How does a binder grip a surface where oily side chains sit right beside charged ones? That is the problem at this mostly helical site on a TetR/AcrR family transcriptional regulator from Nocardia, where phenylalanines and leucines lie among arginines and glutamates. The binder is a nanobody, numbered sequentially along its chain, as is the target. Every structure and binding outcome here is computed rather than measured.

Target sequence: MAAIATRENYFEAAFALLSSRGYGALKLAPVCEHLGVTTGSFYHYFKNWRDFTAQFLDHWLARSTTQLVEFVQRLDSPIDQLDALLHFAVSLPHRAEAAIRVWSTVDAEVAAIQRAVDEQRRQVVLAAARQVFADDEEALRHAQWGTYLLVGYQQLDAGEGDTAPLEWALARLLDEFARRRERQRTTGRTAAPAAATEAKRRE

Starting nanobody: QVQLQESGGGLVQAGGSLRLSCAASGSIADNDIAGWYRQAPGKQREFVAISLGTYIHEAGSVKGRFTISRDNAKNTVYLQMNSLEPEDTAVYYCNVDTPFAEYWGQGTQVTVSA

Modelled complex:
Amino acid sequence: MAAIATRENYFEAAFALLSSRGYGALKLAPVCEHLGVTTGSFYHYFKNWRDFTAQFLDHWLARSTTQLVEFVQRLDSPIDQLDALLHFAVSLPHRAEAAIRVWSTVDAEVAAIQRAVDEQRRQVVLAAARQVFADDEEALRHAQWGTYLLVGYQQLDAGEGDTAPLEWALARLLDEFARRRERQRTTGRTAAPAAATEAKRRE
Amino acid sequence: QVQLQESGGGLVQAGGSLRLSCAASGSIADNDIAGWYRQAPGKQREFVAISLGTYIHEAGSVKGRFTISRDNAKNTVYLQMNSLEPEDTAVYYCNVDTPFAEYWGQGTQVTVSA
Repeated sequence: MAAIATRENYFEAAFALLSSRGYGALKLAPVCEHLGVTTGSFYHYFKNWRDFTAQFLDHWLARSTTQLVEFVQRLDSPIDQLDALLHFAVSLPHRAEAAIRVWSTVDAEVAAIQRAVDEQRRQVVLAAARQVFADDEEALRHAQWGTYLLVGYQQLDAGEGDTAPLEWALARLLDEFARRRERQRTTGRTAAPAAATEAKRRE
Repeated sequence: QVQLQESGGGLVQAGGSLRLSCAASGSIADNDIAGWYRQAPGKQREFVAISLGTYIHEAGSVKGRFTISRDNAKNTVYLQMNSLEPEDTAVYYCNVDTPFAEYWGQGTQVTVSA
């Protein structure tokens, strides 16, 4: 039995409170109560509450970026990457993330971190989408479409505990990527002989 | 702090099978990435398999032979290793990558004799 909470245990407690009780419950005493520790134990790691929330958010950004990049980098095919990204999105701690987004509406530092997380996630999807779409604007639109689906689900339905609607919606986007990759291959193979002797167009 | 302990390694003849287990001292959540990695002497640690929820992916070199699975109720991650080859000889490490921290086991030796 661990008698001493680690720095990471405090971050886990913050996430649990955000998930179960929302942004309004994220305060020093509830965090310490969740961990079963004294408020003095808190000050072993953190100078004050603002220091704690800053470290918590920086940690969340760093972990979110590292997890996502490493998860996807093991995969060679862009369709496999997008499929893995769908599963990653469905598995996110949606209630806690929704609470952080609410928190971001009233705190500029939180808003900056939220934008950074959103951008990092979008860039990973975009890198895979660029391997599927010849047209860069289409790749950008589809990556952003994924962001809208995730955030929309989190703000509207994360409290329900059922991720099937999100999974269904993201599967439609994955199907679109798969259809576009197949169309690109078929178009490249069935191009007229004159088009085959000219510069090949991409979409 | 989550501690991970691998077991199930050992010496096996080529063509044989082993099942590795990785017991976690704490809960493994659906959004935790569980994985197996290996390191042969003088080589870099390399990816073997990962899982996230129901999603799994195995490295090309072991696909069709190795299968990762997990039982979150038992806080345990498994690696079923079939059709073992001498090239699979390595120390196998369990990894759990949470939103907050990354945890590694101490490793278990797998030796595949010709």

At the outset, the binder's I33 in CDR1 and I50, L52 and Y55 in CDR2 gather around target F71. In CDR3, D97 forms a salt bridge with target R63, while F100 rests against target F11, E12 and F15.

With Y55F+I56T in CDR2, is binding to the target tightened or loosened? Tightened, by the look of the prediction. Without the hydroxyl, the ring at 55 keeps target F71, A84 and H87 and adds L75 and D83, while position 56 makes no lasting contact either way. Phenylalanine may suit this largely nonpolar patch better, though the substitutions are not tested separately. Both enter the working design.

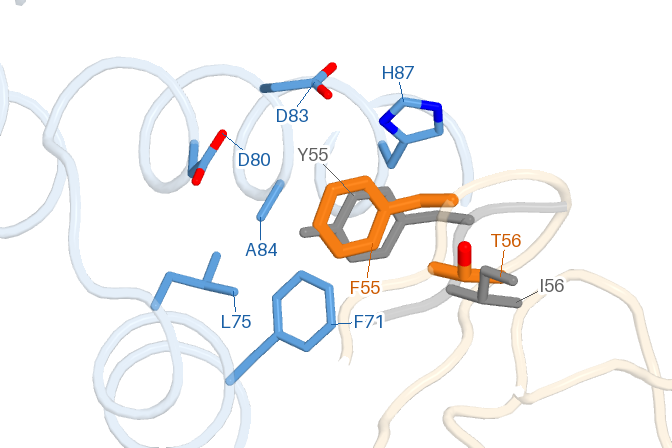
Y55F+I56T near target F71, L75, D83, A84 and H87, with old side chains gray, new ones orange and target residues blue. Throughout, dashed lines are the polar contacts of just the one model drawn; only those that persist from model to model count as bonds in the text.

Is L52F+T54L, also in CDR2, bad news for binding? Yes, predicted binding suffers. F52 keeps target H87 and F88 but trades F71 and S91 for L68 and A84, and position 54 still only grazes H87. Hydrogen bonds from binder Y37 to target R74 and binder T98 to target Q67 disappear, suggesting that the added bulk disturbs the wider fit.

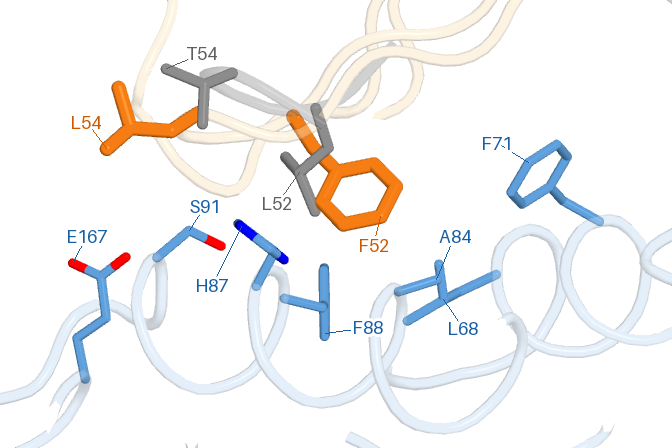
L52F+T54L with target L68, F71, A84, H87, F88 and S91.

Does F100Y in CDR3 make the binder less sticky toward the target? Yes, less sticky in the model. In the working design, F100 lies against target E12 and F15. Tyrosine keeps F15 and gains a backbone hydrogen bond to target H59, but loses E12. Its polar hydroxyl may be awkward to accommodate here.

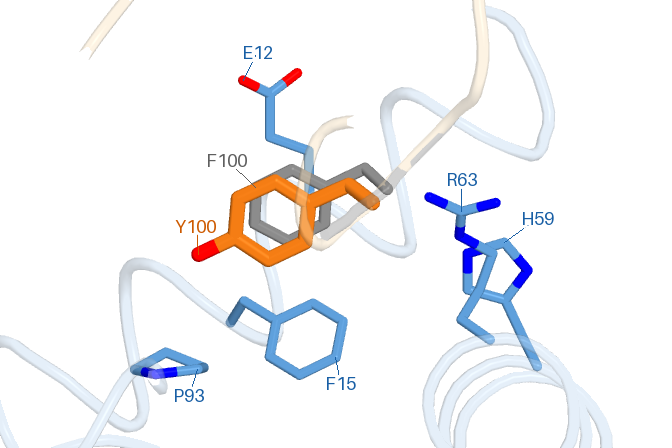
F100Y beside target E12, F15 and H59.

Is I33F+A101W likely to gain or lose affinity? It is predicted to lose affinity. In CDR1, F33 extends the isoleucine's contact with target F71 to Q67 and F88. In CDR3, an alanine that hardly reaches target R63 becomes a tryptophan against E8, F11, E12 and H59. Both larger residues touch more of the target, so the contacts do not explain the loss.

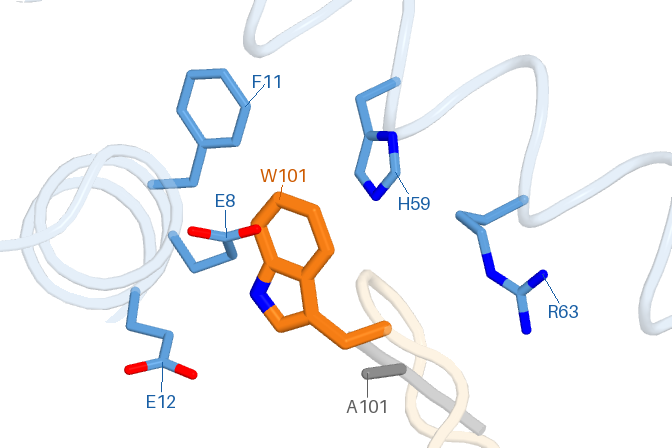
A101W with target E8, F11, E12, H59 and R63.

Does F100E tighten or loosen the binder's hold? It loosens it, according to the prediction. The CDR3 ring's contacts with target E12 and F15 vanish, and glutamate finds no stable partner, perhaps because it is repelled by E12 and poorly matched to F15. The binder shifts, and its framework residue F47 leaves target R74.

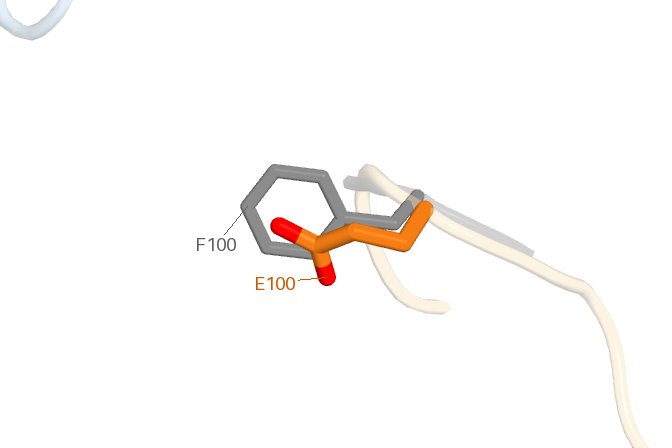
F100E, with the old binder laid onto the new pose.

Does P99E in CDR3 spell trouble for binding? Yes, computed binding falls. Proline's backbone hydrogen bond to target R63 is lost. The glutamate touches target P93 but also lands near target E97, so repulsion between negative charges is a plausible cost.

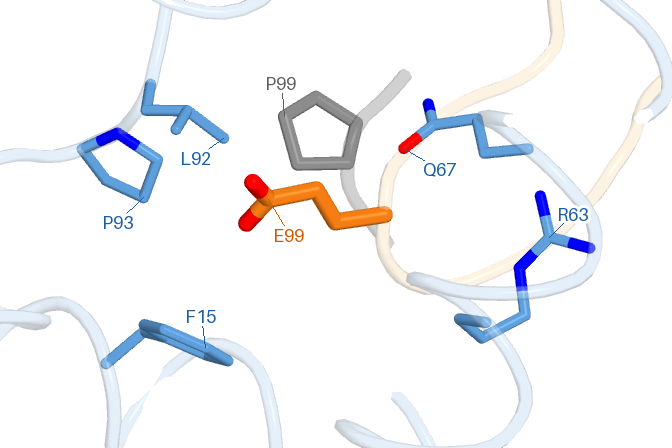
P99E among target F15, R63, Q67, L92 and P93.

With T54W+F55Y in CDR2, does the binder become less sticky? Yes, it is expected to. W54 leans on target H87 and S91, where threonine only skims H87. Y55 gains target F88 and a hydrogen bond to D83, but gives up L75. The pose shifts and binder Y37 and F47 lose interactions with target R74, which the new contacts apparently do not repay.

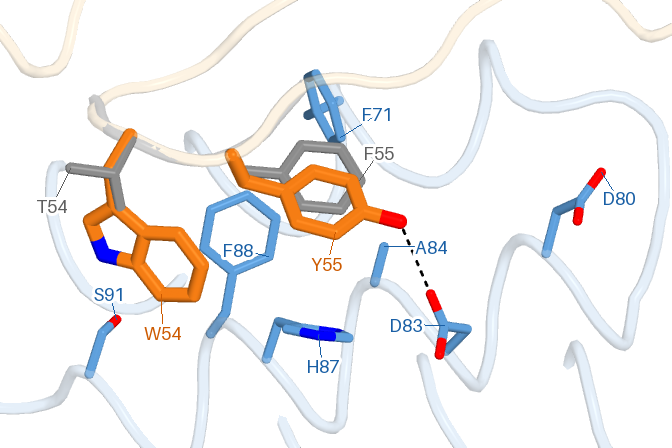
T54W+F55Y near target F71, D83, H87, F88 and S91, with the old binder laid onto the new pose.

Should we expect T98I+A101V in CDR3 to gain or lose affinity? The prediction is a loss. T98 makes backbone hydrogen bonds to target R63 and Q67, whereas I98 has no persistent contact. V101 reaches target E12, but binder F100 loses that same partner as the pose moves. Side chains influence loop shape, which may be how these substitutions disrupt backbone bonds.

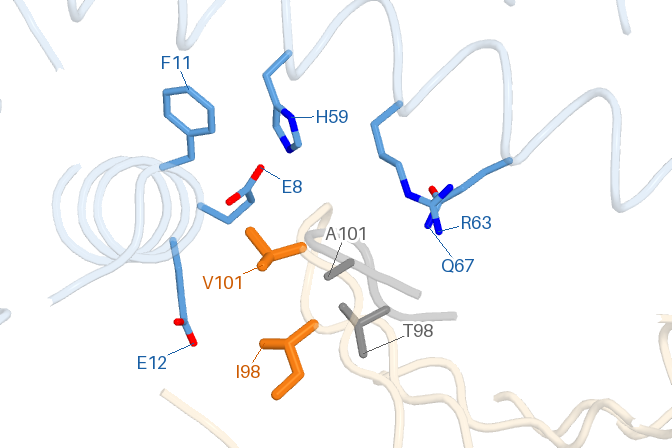
T98I+A101V with target E12, H59, R63 and Q67.

With F55T+T98E, is binding tighter or looser? Much looser, by the look of the model. The variant removes the CDR2 ring that meets target F71, L75 and H87, and puts a charge at the CDR3 position bonded to target R63 and Q67. No reliable pose emerges, so new contacts cannot be read. Disturbing both loops at once may leave too little to anchor the binder.

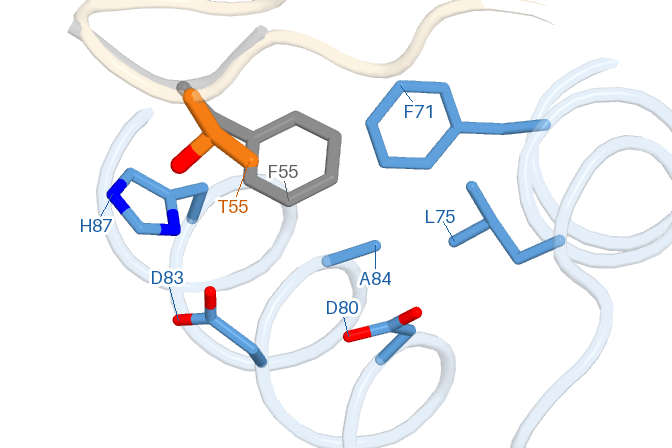
F55T laid onto the earlier design's pose, near target F71, L75, A84 and H87.

Is P99L in CDR3 bad news for binding? No, good news: predicted binding rises. Leucine preserves the backbone hydrogen bond to target R63 and also nestles against F15, W60, R63 and S64. Next door, binder F100 picks up target F11. A longer nonpolar side chain seems to fill space that proline leaves open, without the charge glutamate brings. P99L joins the working design.

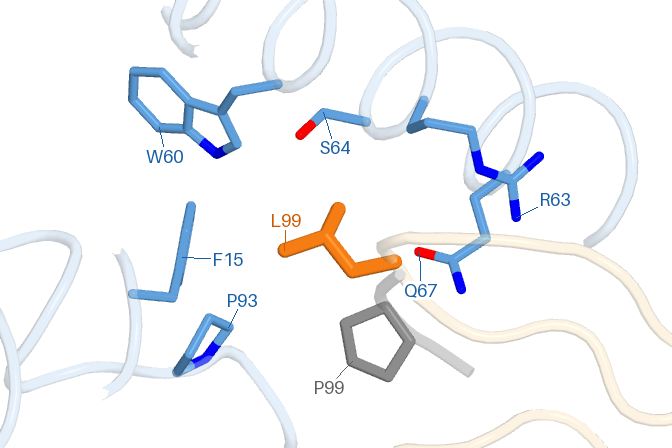
P99L among target F15, W60, R63 and S64.

Does I50E+A101K leave the binder less sticky? No, it is predicted to become stickier. In CDR2, E50 retains isoleucine's contacts with target F71 and R74 and adds a salt bridge to that arginine, although binder Y37 no longer lies against it. In CDR3, K101 only brushes target R63, as alanine does, but binder E102 is no longer close to the like charge of target E70. Better charge matching at either place could explain the gain, and both substitutions are carried forward.

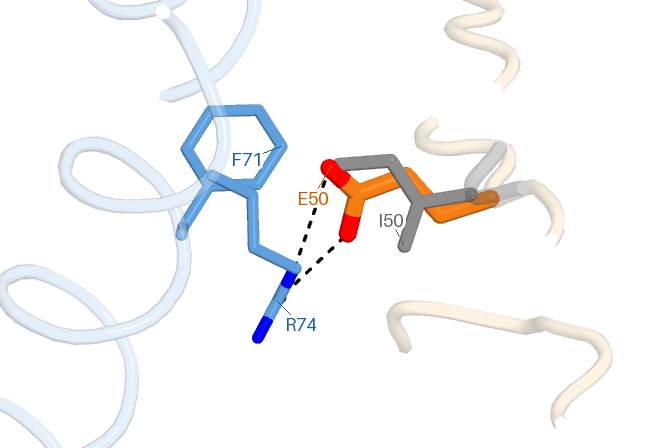
I50E beside target F71 and R74.

On this updated working design, is F100E likely to gain or lose affinity? It is predicted to lose a great deal. F100 now sits against target F11, E12 and F15, with a backbone hydrogen bond to H59. With glutamate there, the binder cannot be placed with confidence. Again, a negative charge seems a poor substitute for a ring on this aromatic, acidic patch.

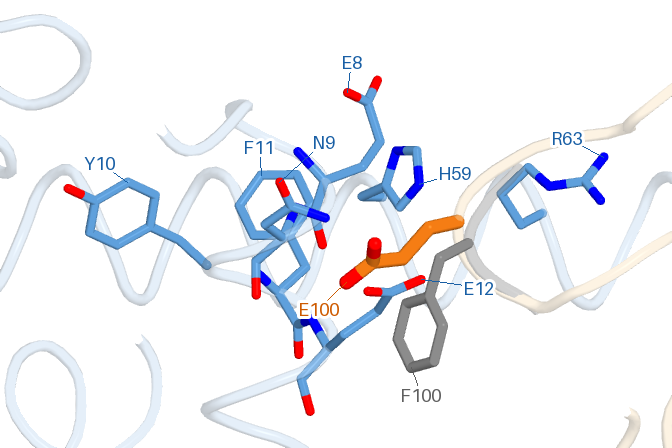
F100E laid onto the earlier design's pose, near target E8, F11, E12 and H59.

Does F100H tighten binding or loosen it? It loosens modelled binding sharply. Histidine keeps target E12, F15 and the backbone bond to H59, but loses F11. Elsewhere, binder N31 and F55 part from target P93 and L75, respectively. A smaller, more polar ring probably covers the target's phenylalanines less well.

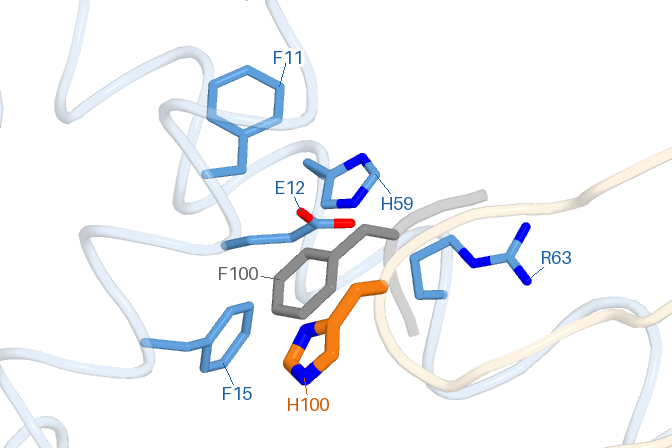
F100H with target F11, E12, F15 and H59.

Is F55W+F100Y bad news for the interface? Yes, predicted binding drops. W55 keeps the phenylalanine's partners and adds a hydrogen bond to target D83. Y100 gains one to target E12 but loses F11, while neighboring binder L99 loses target W60, S64 and its backbone bond to R63. The new hydrogen bonds seem not to offset the disturbed CDR3, consistent with F100Y alone, though W55's share is unknown.

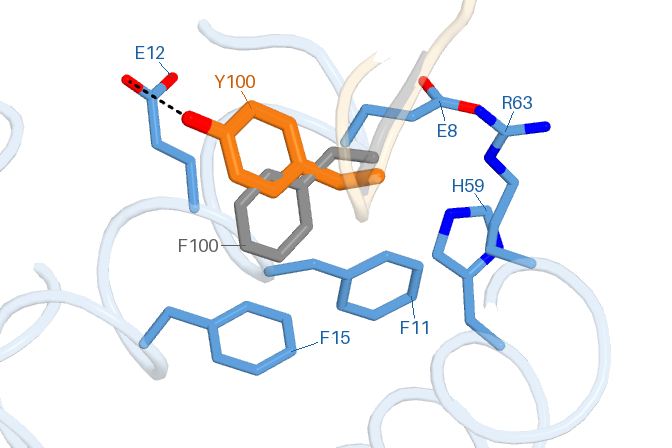
F100Y near target E8, F11, E12, F15 and H59.

With I33V+G53K, does the binder become less sticky? Yes, far less sticky in the prediction. In CDR1, the shorter valine loses target Q67 and scarcely reaches F71. In CDR2, lysine only skims target S91 and T163, little more than glycine's glancing contact with S91. Binder E50 also stops resting against target R74, and binder F55 leaves target L75. Lost nonpolar contact, lost glycine flexibility or both could be responsible.

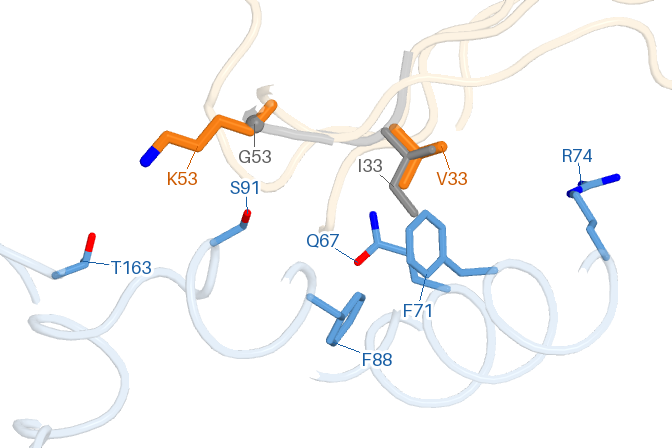
I33V+G53K with target Q67, F71, R74, S91 and T163.

The best design overall carries I50E+Y55F+I56T+P99L+A101K. It is predicted to bind far better than the starting nanobody, with a confidently modelled interface.

Final sequence: QVQLQESGGGLVQAGGSLRLSCAASGSIADNDIAGWYRQAPGKQREFVAESLGTFTHEAGSVKGRFTISRDNAKNTVYLQMNSLEPEDTAVYYCNVDTLFKEYWGQGTQVTVSA

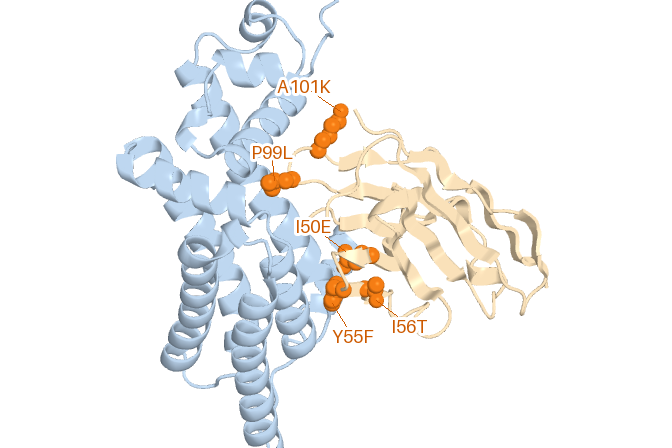
The whole final complex, with the target pale blue, the binder pale orange and side chains that differ from the start as orange spheres.

For this target, the predictions favor close nonpolar contact with two patches. Around target F71, that means the binder's isoleucine at 33, leucine at 52 and phenylalanine at 55. Around target F11, F15 and W60, it means leucine at binder position 99 and phenylalanine at 100. These last two have the clearest support from single substitutions: leucine beats proline and glutamate at 99, and phenylalanine beats tyrosine, histidine and glutamate at 100.

The favored design also pairs acids with arginines, binder E50 with target R74 and binder D97 with target R63, and keeps binder T98 with its backbone bond to R63. The predictions disfavor acids at binder positions 99 and 100, where target glutamates are close. Paired substitutions suggest caution about shrinking binder residues 33 or 55, or enlarging 52 through 54. Extra bulk or a new hydrogen bond tends not to improve predicted binding when it unsettles contacts already in place.